# Tuning an antibody Fv against a bacterial lipoprotein

The target is a bacterial lipoprotein, possibly just one domain: MRSLPWFLLVAACGPADADGVATADVVGVRVTGDAGAYTFAVSVRSDETGCDRYADWWEVLSADGSLVYRRVLDHSHPGEQPFERDGGPVQIAADERVLVRAHLSPDGYGGEGMEGTVADGFVSIEPAPGFALDLATEPPLPAGCLF

The starting antibody Fv is: VH: QVQLVQSGAEVKKPGSSVKVSCKASGGTFGNSETGWVRQAPGQGLEWVGSVNPSYGRTNYARKFQGRVTITADKSSNIAYMELTSLRFEDTAVYYCARAGDYYDDSSSGPDYGERLVWGQGTTVTVSS VL: QSALTQPPSASGSPGQSVTISCTGTYNDLSFVDHVSWYQQHAGKVPKLMIFEGRVLASGVPDRFSGSKSGNTASLTVSGLQAEDEADYYCSSVSDDGTTTVFGGGTKLTVL

Predicted structure:
Amino acid sequence: MRSLPWFLLVAACGPADADGVATADVVGVRVTGDAGAYTFAVSVRSDETGCDRYADWWEVLSADGSLVYRRVLDHSHPGEQPFERDGGPVQIAADERVLVRAHLSPDGYGGEGMEGTVADGFVSIEPAPGFALDLATEPPLPAGCLF
Amino acid sequence: QVQLVQSGAEVKKPGSSVKVSCKASGGTFGNSETGWVRQAPGQGLEWVGSVNPSYGRTNYARKFQGRVTITADKSSNIAYMELTSLRFEDTAVYYCARAGDYYDDSSSGPDYGERLVWGQGTTVTVSS
Amino acid sequence: QSALTQPPSASGSPGQSVTISCTGTYNDLSFVDHVSWYQQHAGKVPKLMIFEGRVLASGVPDRFSGSKSGNTASLTVSGLQAEDEADYYCSSVSDDGTTTVFGGGTKLTVL
Repeated sequence: MRSLPWFLLVAACGPADADGVATADVVGVRVTGDAGAYTFAVSVRSDETGCDRYADWWEVLSADGSLVYRRVLDHSHPGEQPFERDGGPVQIAADERVLVRAHLSPDGYGGEGMEGTVADGFVSIEPAPGFALDLATEPPLPAGCLF
Repeated sequence: QVQLVQSGAEVKKPGSSVKVSCKASGGTFGNSETGWVRQAPGQGLEWVGSVNPSYGRTNYARKFQGRVTITADKSSNIAYMELTSLRFEDTAVYYCARAGDYYDDSSSGPDYGERLVWGQGTTVTVSS
Repeated sequence: QSALTQPPSASGSPGQSVTISCTGTYNDLSFVDHVSWYQQHAGKVPKLMIFEGRVLASGVPDRFSGSKSGNTASLTVSGLQAEDEADYYCSSVSDDGTTTVFGGGTKLTVL
């Protein structure tokens, strides 16, 4: 007689396996403009439920973990997945290596990002655990989420 | 199909206070903000404020800071806006607004705009 | 006086396009990325039309569109119809990013 873990009984409730961690993932980066003043259009996929859980920004980091640019998101996106929002100017050179990542309120960082340069393009990456987590408290921060 | 039902009209004297209620039915406030917007007769929309229930952080328009307090009672699904030291120019319709039930639109494809629901408005008249 | 300036009125004939502007005097031009547009018919509650500059709210026909250039966000109504006659408001973040502000509103008349 094989006993079942209680976790398997919980998984009977409709959505996929409940052990998934909610994340905001960057799934695309498209860039326009000129060096020193780029516009980034960033596509994000996230498991949003409304203002209780939503992607509240995407951001561009330098290789040393410094914040270059943050696009604060004012609204939740549960009906629009993935979603694309642009922002700028992103003040980098064409050959400057950056990480593009998204933040999920309240879960934090932990999703996939994209790394590369404007000149060569961006590829998916799993950022190192704990990389630049202290940026979650640095401005600009969301003023609120009404919808 | 969240609905917001606001308390009834009020007539107040200058220098007094008013507390307008906004009750959600067909859903809950949960951690959603409730925003407050007013409109004086014949005038445009004006932001009053909101509060973030997760942090308790306020978002009050600068002109109302010191006179407005916005709260929410999760157990009763009622949000409140209290405005003190009332003046004649505070005469307006006061609306609450919040996110609607976003999950009910999955059958029609992406729908990210039906999420803002408004109360019916509460007329506050300040007269002597 | 709002930090967001709209023309007080606009007009067009059925089938034409009309553009309503929302201009900020901010040093930081990022406010154009945070613009929402609301429609309000006389005696009715407002309705969200566009948010985050250009995202159509559910049930809003795609003849409504949002755009930005410099310090100005714009709402364009193409294929103008009689029922588009209403007041239109923009909103965005305040200059210090801590709160919300509305523009003064634009009365759109369909001739």

The site combines target loops around D52, H75 and F147 with strand residues including Y69, R71 and R85. Antibody residues carry a VH or VL prefix, target residues carry none, and numbering runs sequentially along each chain. All structures and binding effects here are computed predictions, not experimental results.

## Round 1: VL F51L and VL V55I

Problem: Framework residue VL F51 rests against H75 and F147, while VL V55 in CDR-L2 grazes E80 and R85. What do leucine and isoleucine do in their places?

Solution: The pair ranks far worse than the start, which remains the working design. No reliable pose emerges. Losing aromatic packing may matter, but neither mutation is isolated.

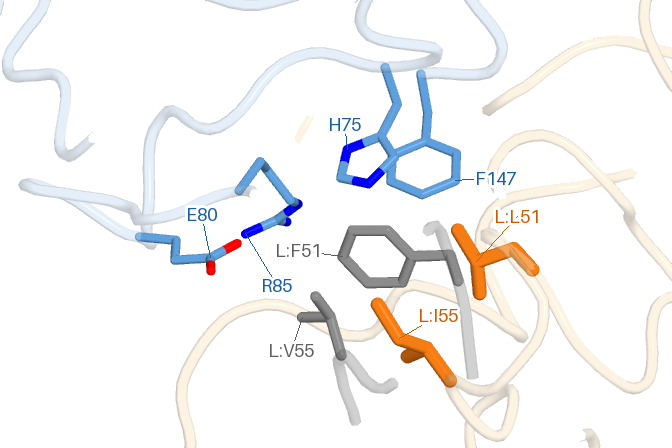
VL F51L and VL V55I near H75, E80, R85 and F147, with old side chains gray, new ones orange and target residues blue. Throughout, dashed lines are the polar contacts of just the one model drawn; only those that persist from model to model count as bonds in the text.

## Round 2: VH R115L and VL V55I

Problem: VH R115 in CDR-H3 brushes S76, P78 and F147. How does leucine fare here, alongside VL V55I near E80 and R85?

Solution: Predicted binding diminishes sharply, and the pose is uncertain. VL V55I is shared with round 1, but its partners could equally be responsible.

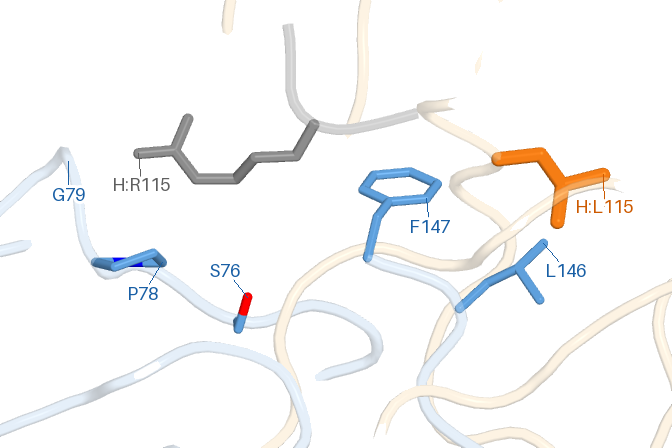
VH R115L laid onto the earlier pose, near S76, P78 and F147.

## Round 3: VH Y55V

Problem: VH Y55 in CDR-H2 has no consistent target contact. What happens with a smaller, branched valine?

Solution: It ranks better and becomes the working design. Valine packs against D52 and P106, while VH G30 and VH S32 gain hydrogen bonds to D52, though VH A99 loses its backbone bond to L146. The compact side chain probably lets both antibody loops settle around D52.

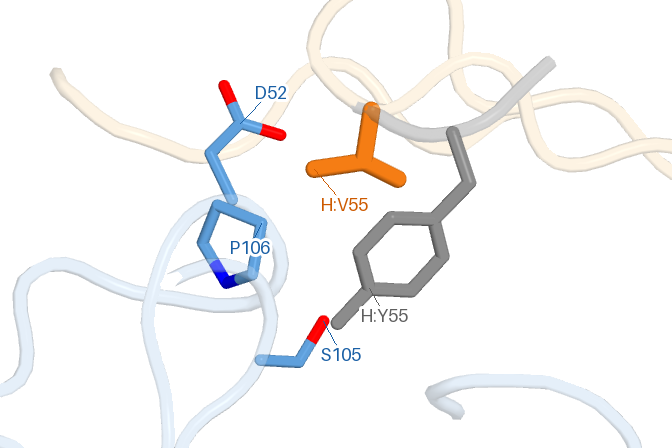
VH Y55V with D52, S105 and P106, the old binder laid onto the new pose.

## Round 4: VH R57T

Problem: VH R57 in CDR-H2 lightly touches C51, Y54, S105, G144 and C145. Can threonine stand in?

Solution: The variant ranks worse and is dropped. Threonine makes no lasting contact, the pose shifts, and VH G30 and VH S32 release D52. Arginine's reach may help position the antibody.

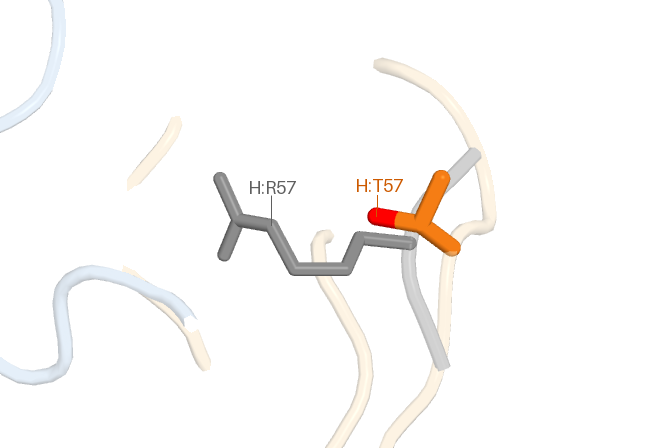
VH R57T, with the old binder laid onto the new pose and no target residue close enough to draw.

## Round 5: VH S54K and VH R115L

Problem: VH S54 in CDR-H2 hydrogen-bonds to D52, and VH R115 now lies against F147. How do lysine and leucine compare?

Solution: Together they are predicted to diminish binding greatly, leaving no dependable pose. Lysine complements D52 in charge but may be too long. VH R115L, also present in round 2, is another suspect.

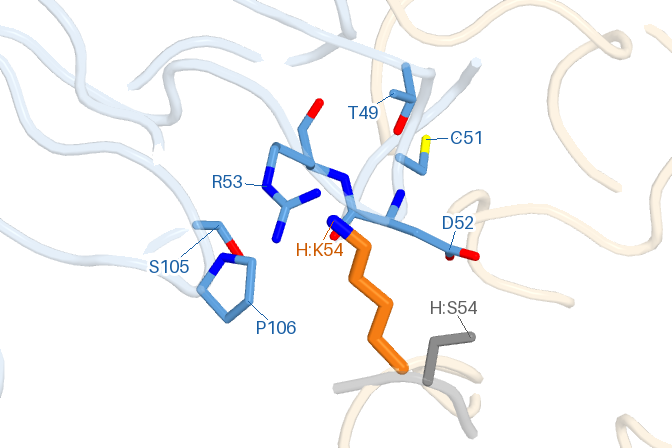
VH S54K laid onto the earlier pose, near C51, D52, R53 and P106.

## Round 6: VH G30P and VH E33M

Problem: In CDR-H1, VH G30 bonds backbone to backbone with C51 and D52, while VH E33 hydrogen-bonds to the C145 backbone. What do proline and methionine change?

Solution: This combination ranks worse. Methionine packs along G144, C145 and L146, but proline loses contact, the pose moves and VH S32 releases D52. Proline's rigid backbone, which lacks an NH, is a plausible but unisolated cause.

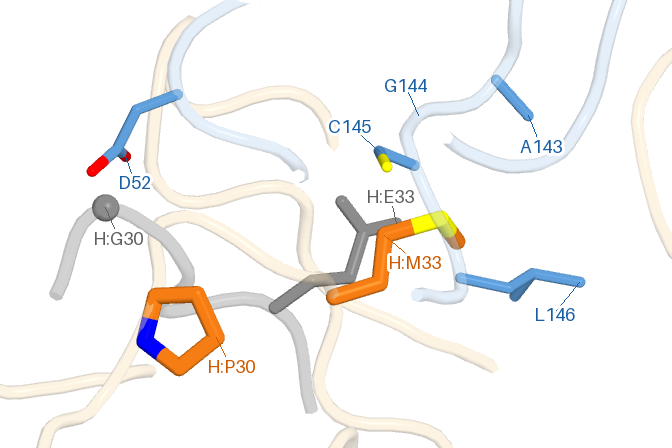
VH E33M and VH G30P near D52, C145 and L146, the old binder laid onto the new pose.

## Round 7: VH P110D

Problem: VH P110 in CDR-H3 only skims G79. What does aspartate do here?

Solution: The ranking falls steeply. Aspartate finds no stable partner, and the shifted pose loses the VH G30 bond to D52. Proline may hold the loop's shape, or nearby E80 may repel the new charge.

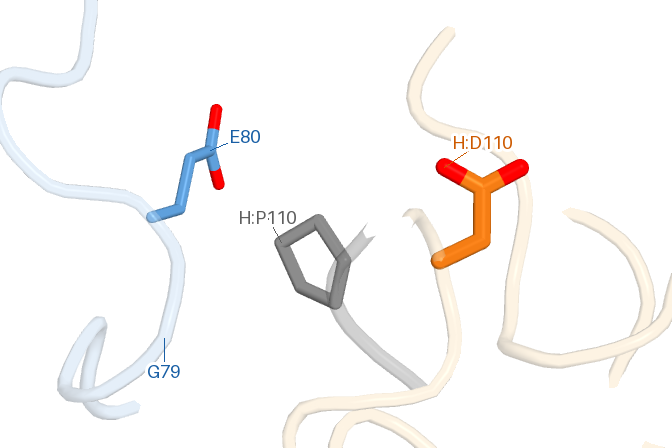
VH P110D beside G79 and E80.

## Round 8: VH S32I and VH Y112E

Problem: VH S32 in CDR-H1 hydrogen-bonds to D52, and VH Y112 in CDR-H3 grazes E80. How are isoleucine and glutamate received?

Solution: The result ranks far worse. Neither new residue holds a contact, and VH G30 and VH N52 also lose bonds to D52. Removing serine's hydroxyl and placing an acid near E80 could both contribute.

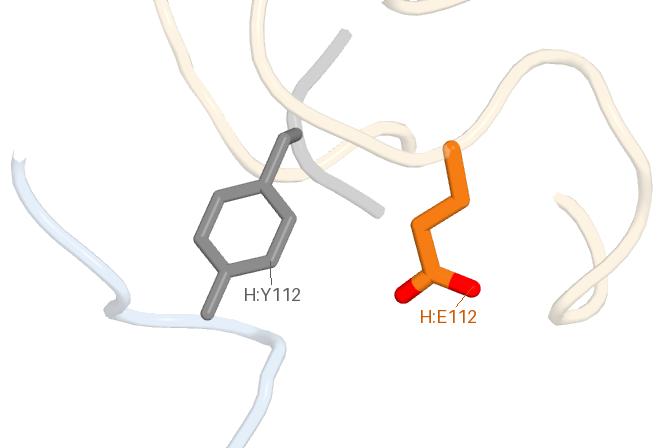
VH Y112E, with the old binder laid onto the new pose and no target residue close enough to draw.

## Round 9: VH R57Q

Problem: Glutamine is longer than threonine, though also neutral. How does it serve in place of VH R57, with its light contacts around Y54 and C145?

Solution: Modelled binding diminishes greatly. Glutamine stays unengaged, the pose shifts and backbone bonds to D52 disappear. Both replacements suggest that arginine's full length or charge matters.

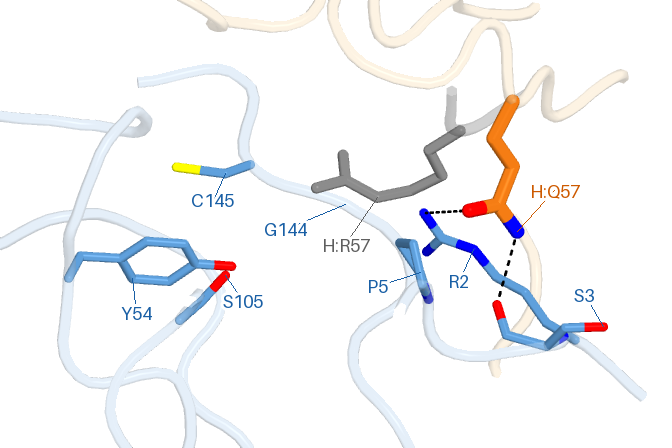
VH R57Q near Y54, S105, G144 and C145.

## Round 10: VH L116Y and VL T99I

Problem: VH L116 in CDR-H3 packs against L146, and VL T99 in CDR-L3 brushes A143. What follows from tyrosine and isoleucine?

Solution: They rank far worse. Tyrosine meets F147 instead, isoleucine makes no persistent contact, and the pose slides, costing bonds to D52. The ring may be too bulky, though the mutations cannot be separated.

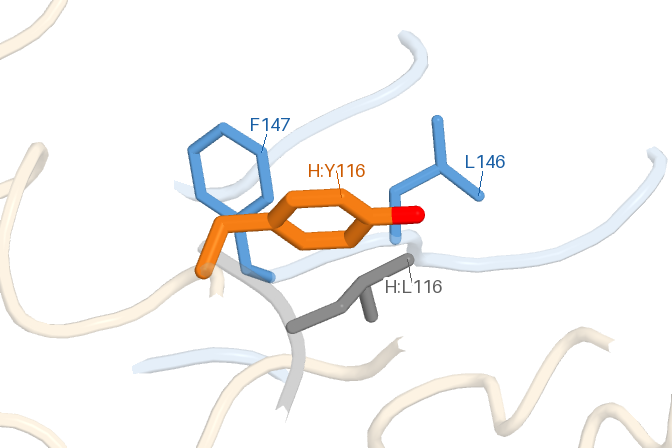
VH L116Y beside L146 and F147.

## Round 11: VH N31W and VH N59V

Problem: VH N31 in CDR-H1 rests on C51, and VH N59 in CDR-H2 hydrogen-bonds to the A143 backbone. Do tryptophan and valine suit these spots?

Solution: Predicted binding is greatly diminished. Tryptophan merely grazes D52, valine cannot supply the side-chain bond to A143, and VH G30 and VH S32 release D52. Either mutation could be responsible.

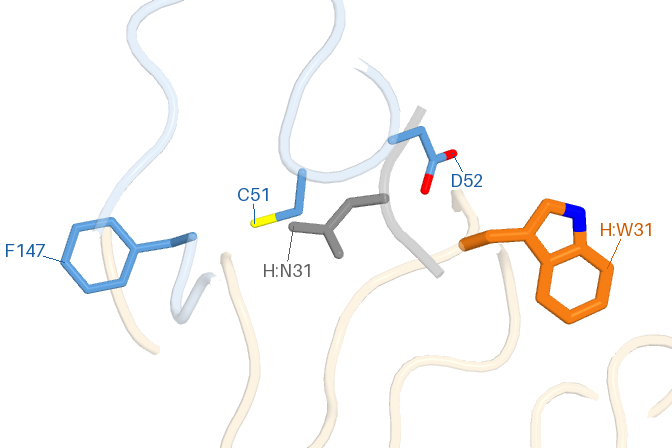
VH N31W with C51, D52 and F147.

## Round 12: VH S54I and VL D33E

Problem: VH S54 both packs against and hydrogen-bonds to D52, while VL D33 in CDR-L1 lightly touches R71 and D74. What about isoleucine and glutamate?

Solution: The pair is predicted to boost binding and joins VH Y55V in the working design. Isoleucine keeps the D52 packing without the hydrogen bond, and glutamate's contacts stay faint. Elsewhere, VH N59 bonds to the P142 backbone, VH Y112 meets P78 and VH E114 meets F147, while VH K74 loses a salt bridge to D52. The gain may come from this resettling, but neither mutation earns sole credit.

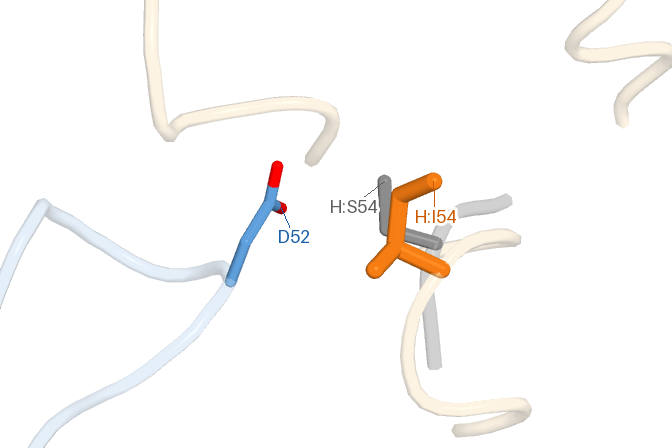
VH S54I next to D52.

## Round 13: VH G30S

Problem: VH G30 still bonds to the backbone of C51 and D52. What does a small serine side chain do?

Solution: Serine ranks far worse. It loses those contacts, and VH N31 and VH V55 lose theirs with D52. Together with the proline result, this suggests the loop needs glycine's flexibility or lack of bulk.

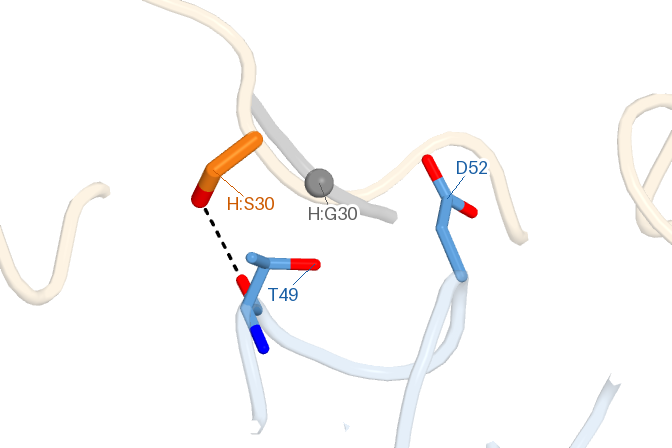
VH G30S near T49 and D52.

## Round 14: VH V55L

Problem: VH V55 sits against D52 and P106. How does leucine, one carbon larger, compare?

Solution: Expected binding diminishes steeply, with no trustworthy pose. Since valine also beats tyrosine, the space probably suits a short, branched side chain.

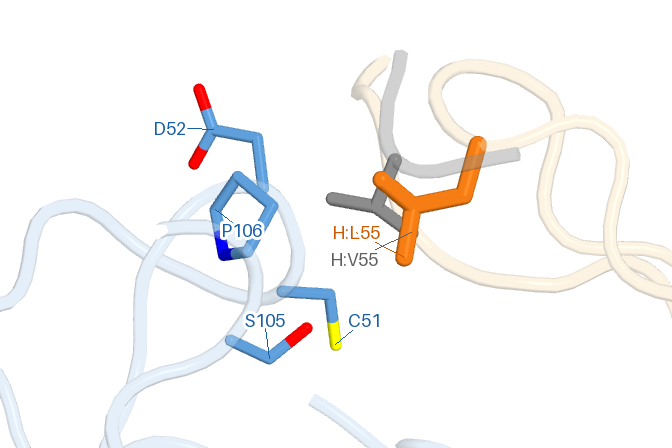
VH V55L with C51, D52, S105 and P106.

## Round 15: VL T98Y

Problem: VL T98 in CDR-L3 just reaches A143. What does tyrosine bring?

Solution: It ranks far worse, and no convincing pose forms. Crowding is possible, but the original faint contact does not explain the drop.

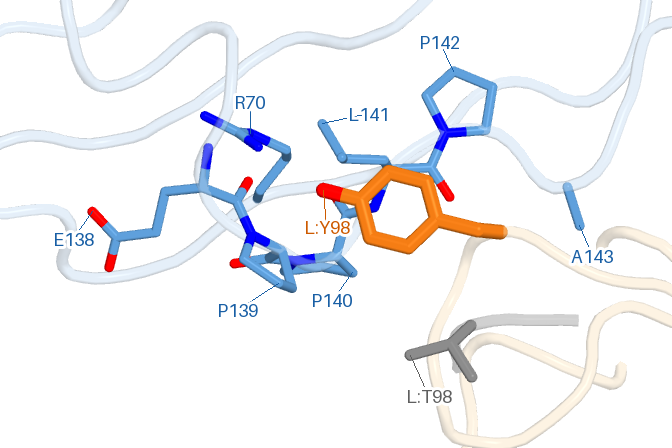
VL T98Y laid onto the earlier pose, near P140, L141, P142 and A143.

## Round 16: VL D28Y

Problem: VL D28 in CDR-L1 hydrogen-bonds to Y69 and packs against it. How does a second tyrosine fare there?

Solution: The mutation is predicted to diminish binding greatly, and the pose becomes uncertain. Y69 likely prefers a small hydrogen-bond acceptor to another ring.

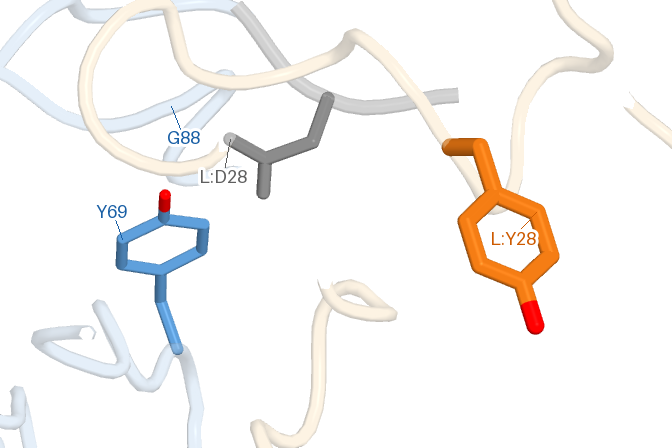
VL D28Y laid onto the earlier pose, beside Y69 and G88.

## What this target wants

The best design carries VH Y55V, VH S54I and VL D33E, and ranks far better than the start, with a confidently predicted interface: VH: QVQLVQSGAEVKKPGSSVKVSCKASGGTFGNSETGWVRQAPGQGLEWVGSVNPIVGRTNYARKFQGRVTITADKSSNIAYMELTSLRFEDTAVYYCARAGDYYDDSSSGPDYGERLVWGQGTTVTVSS VL: QSALTQPPSASGSPGQSVTISCTGTYNDLSFVEHVSWYQQHAGKVPKLMIFEGRVLASGVPDRFSGSKSGNTASLTVSGLQAEDEADYYCSSVSDDGTTTVFGGGTKLTVL

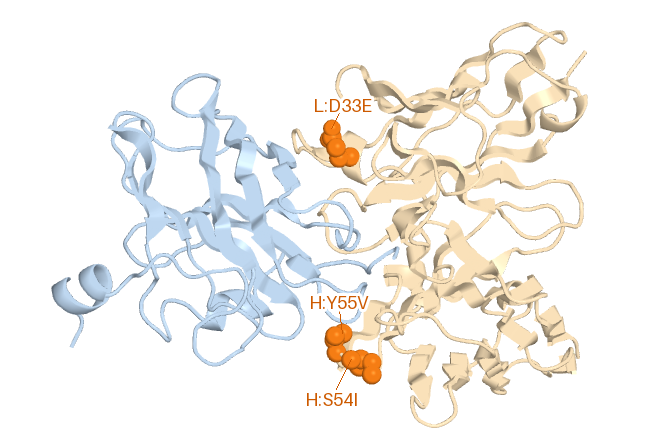
The final complex, with the target pale blue, the binder pale orange and mutated side chains as orange spheres.

The predictions favor a close fit around C51 and D52. That means glycine at VH 30, hydrogen-bonding residues at VH 31, 32 and 52, and compact valine at VH 55. Isoleucine at VH 54 is favored alongside VL E33, and arginine is preferred at VH 57.

Around L146 and F147, the modelled interface uses packing from VH A99, VH L116, VL L48 and aromatic VL F51, with VH E33 and VH N59 bonding to nearby target backbone. VL D28, VL H34 and VL E52 supply polar partners for Y69, D74 and R85 respectively, and VL L29 nestles against T39, G88 and P89.

The predictions disfavor extra bulk at VH 30 or VH 55, tyrosine at VL 28 or VL 98, and aspartate at VH 110. They also counsel care with lightly touching residues such as VH R57, whose replacement can move the pose and undo the bonds around D52.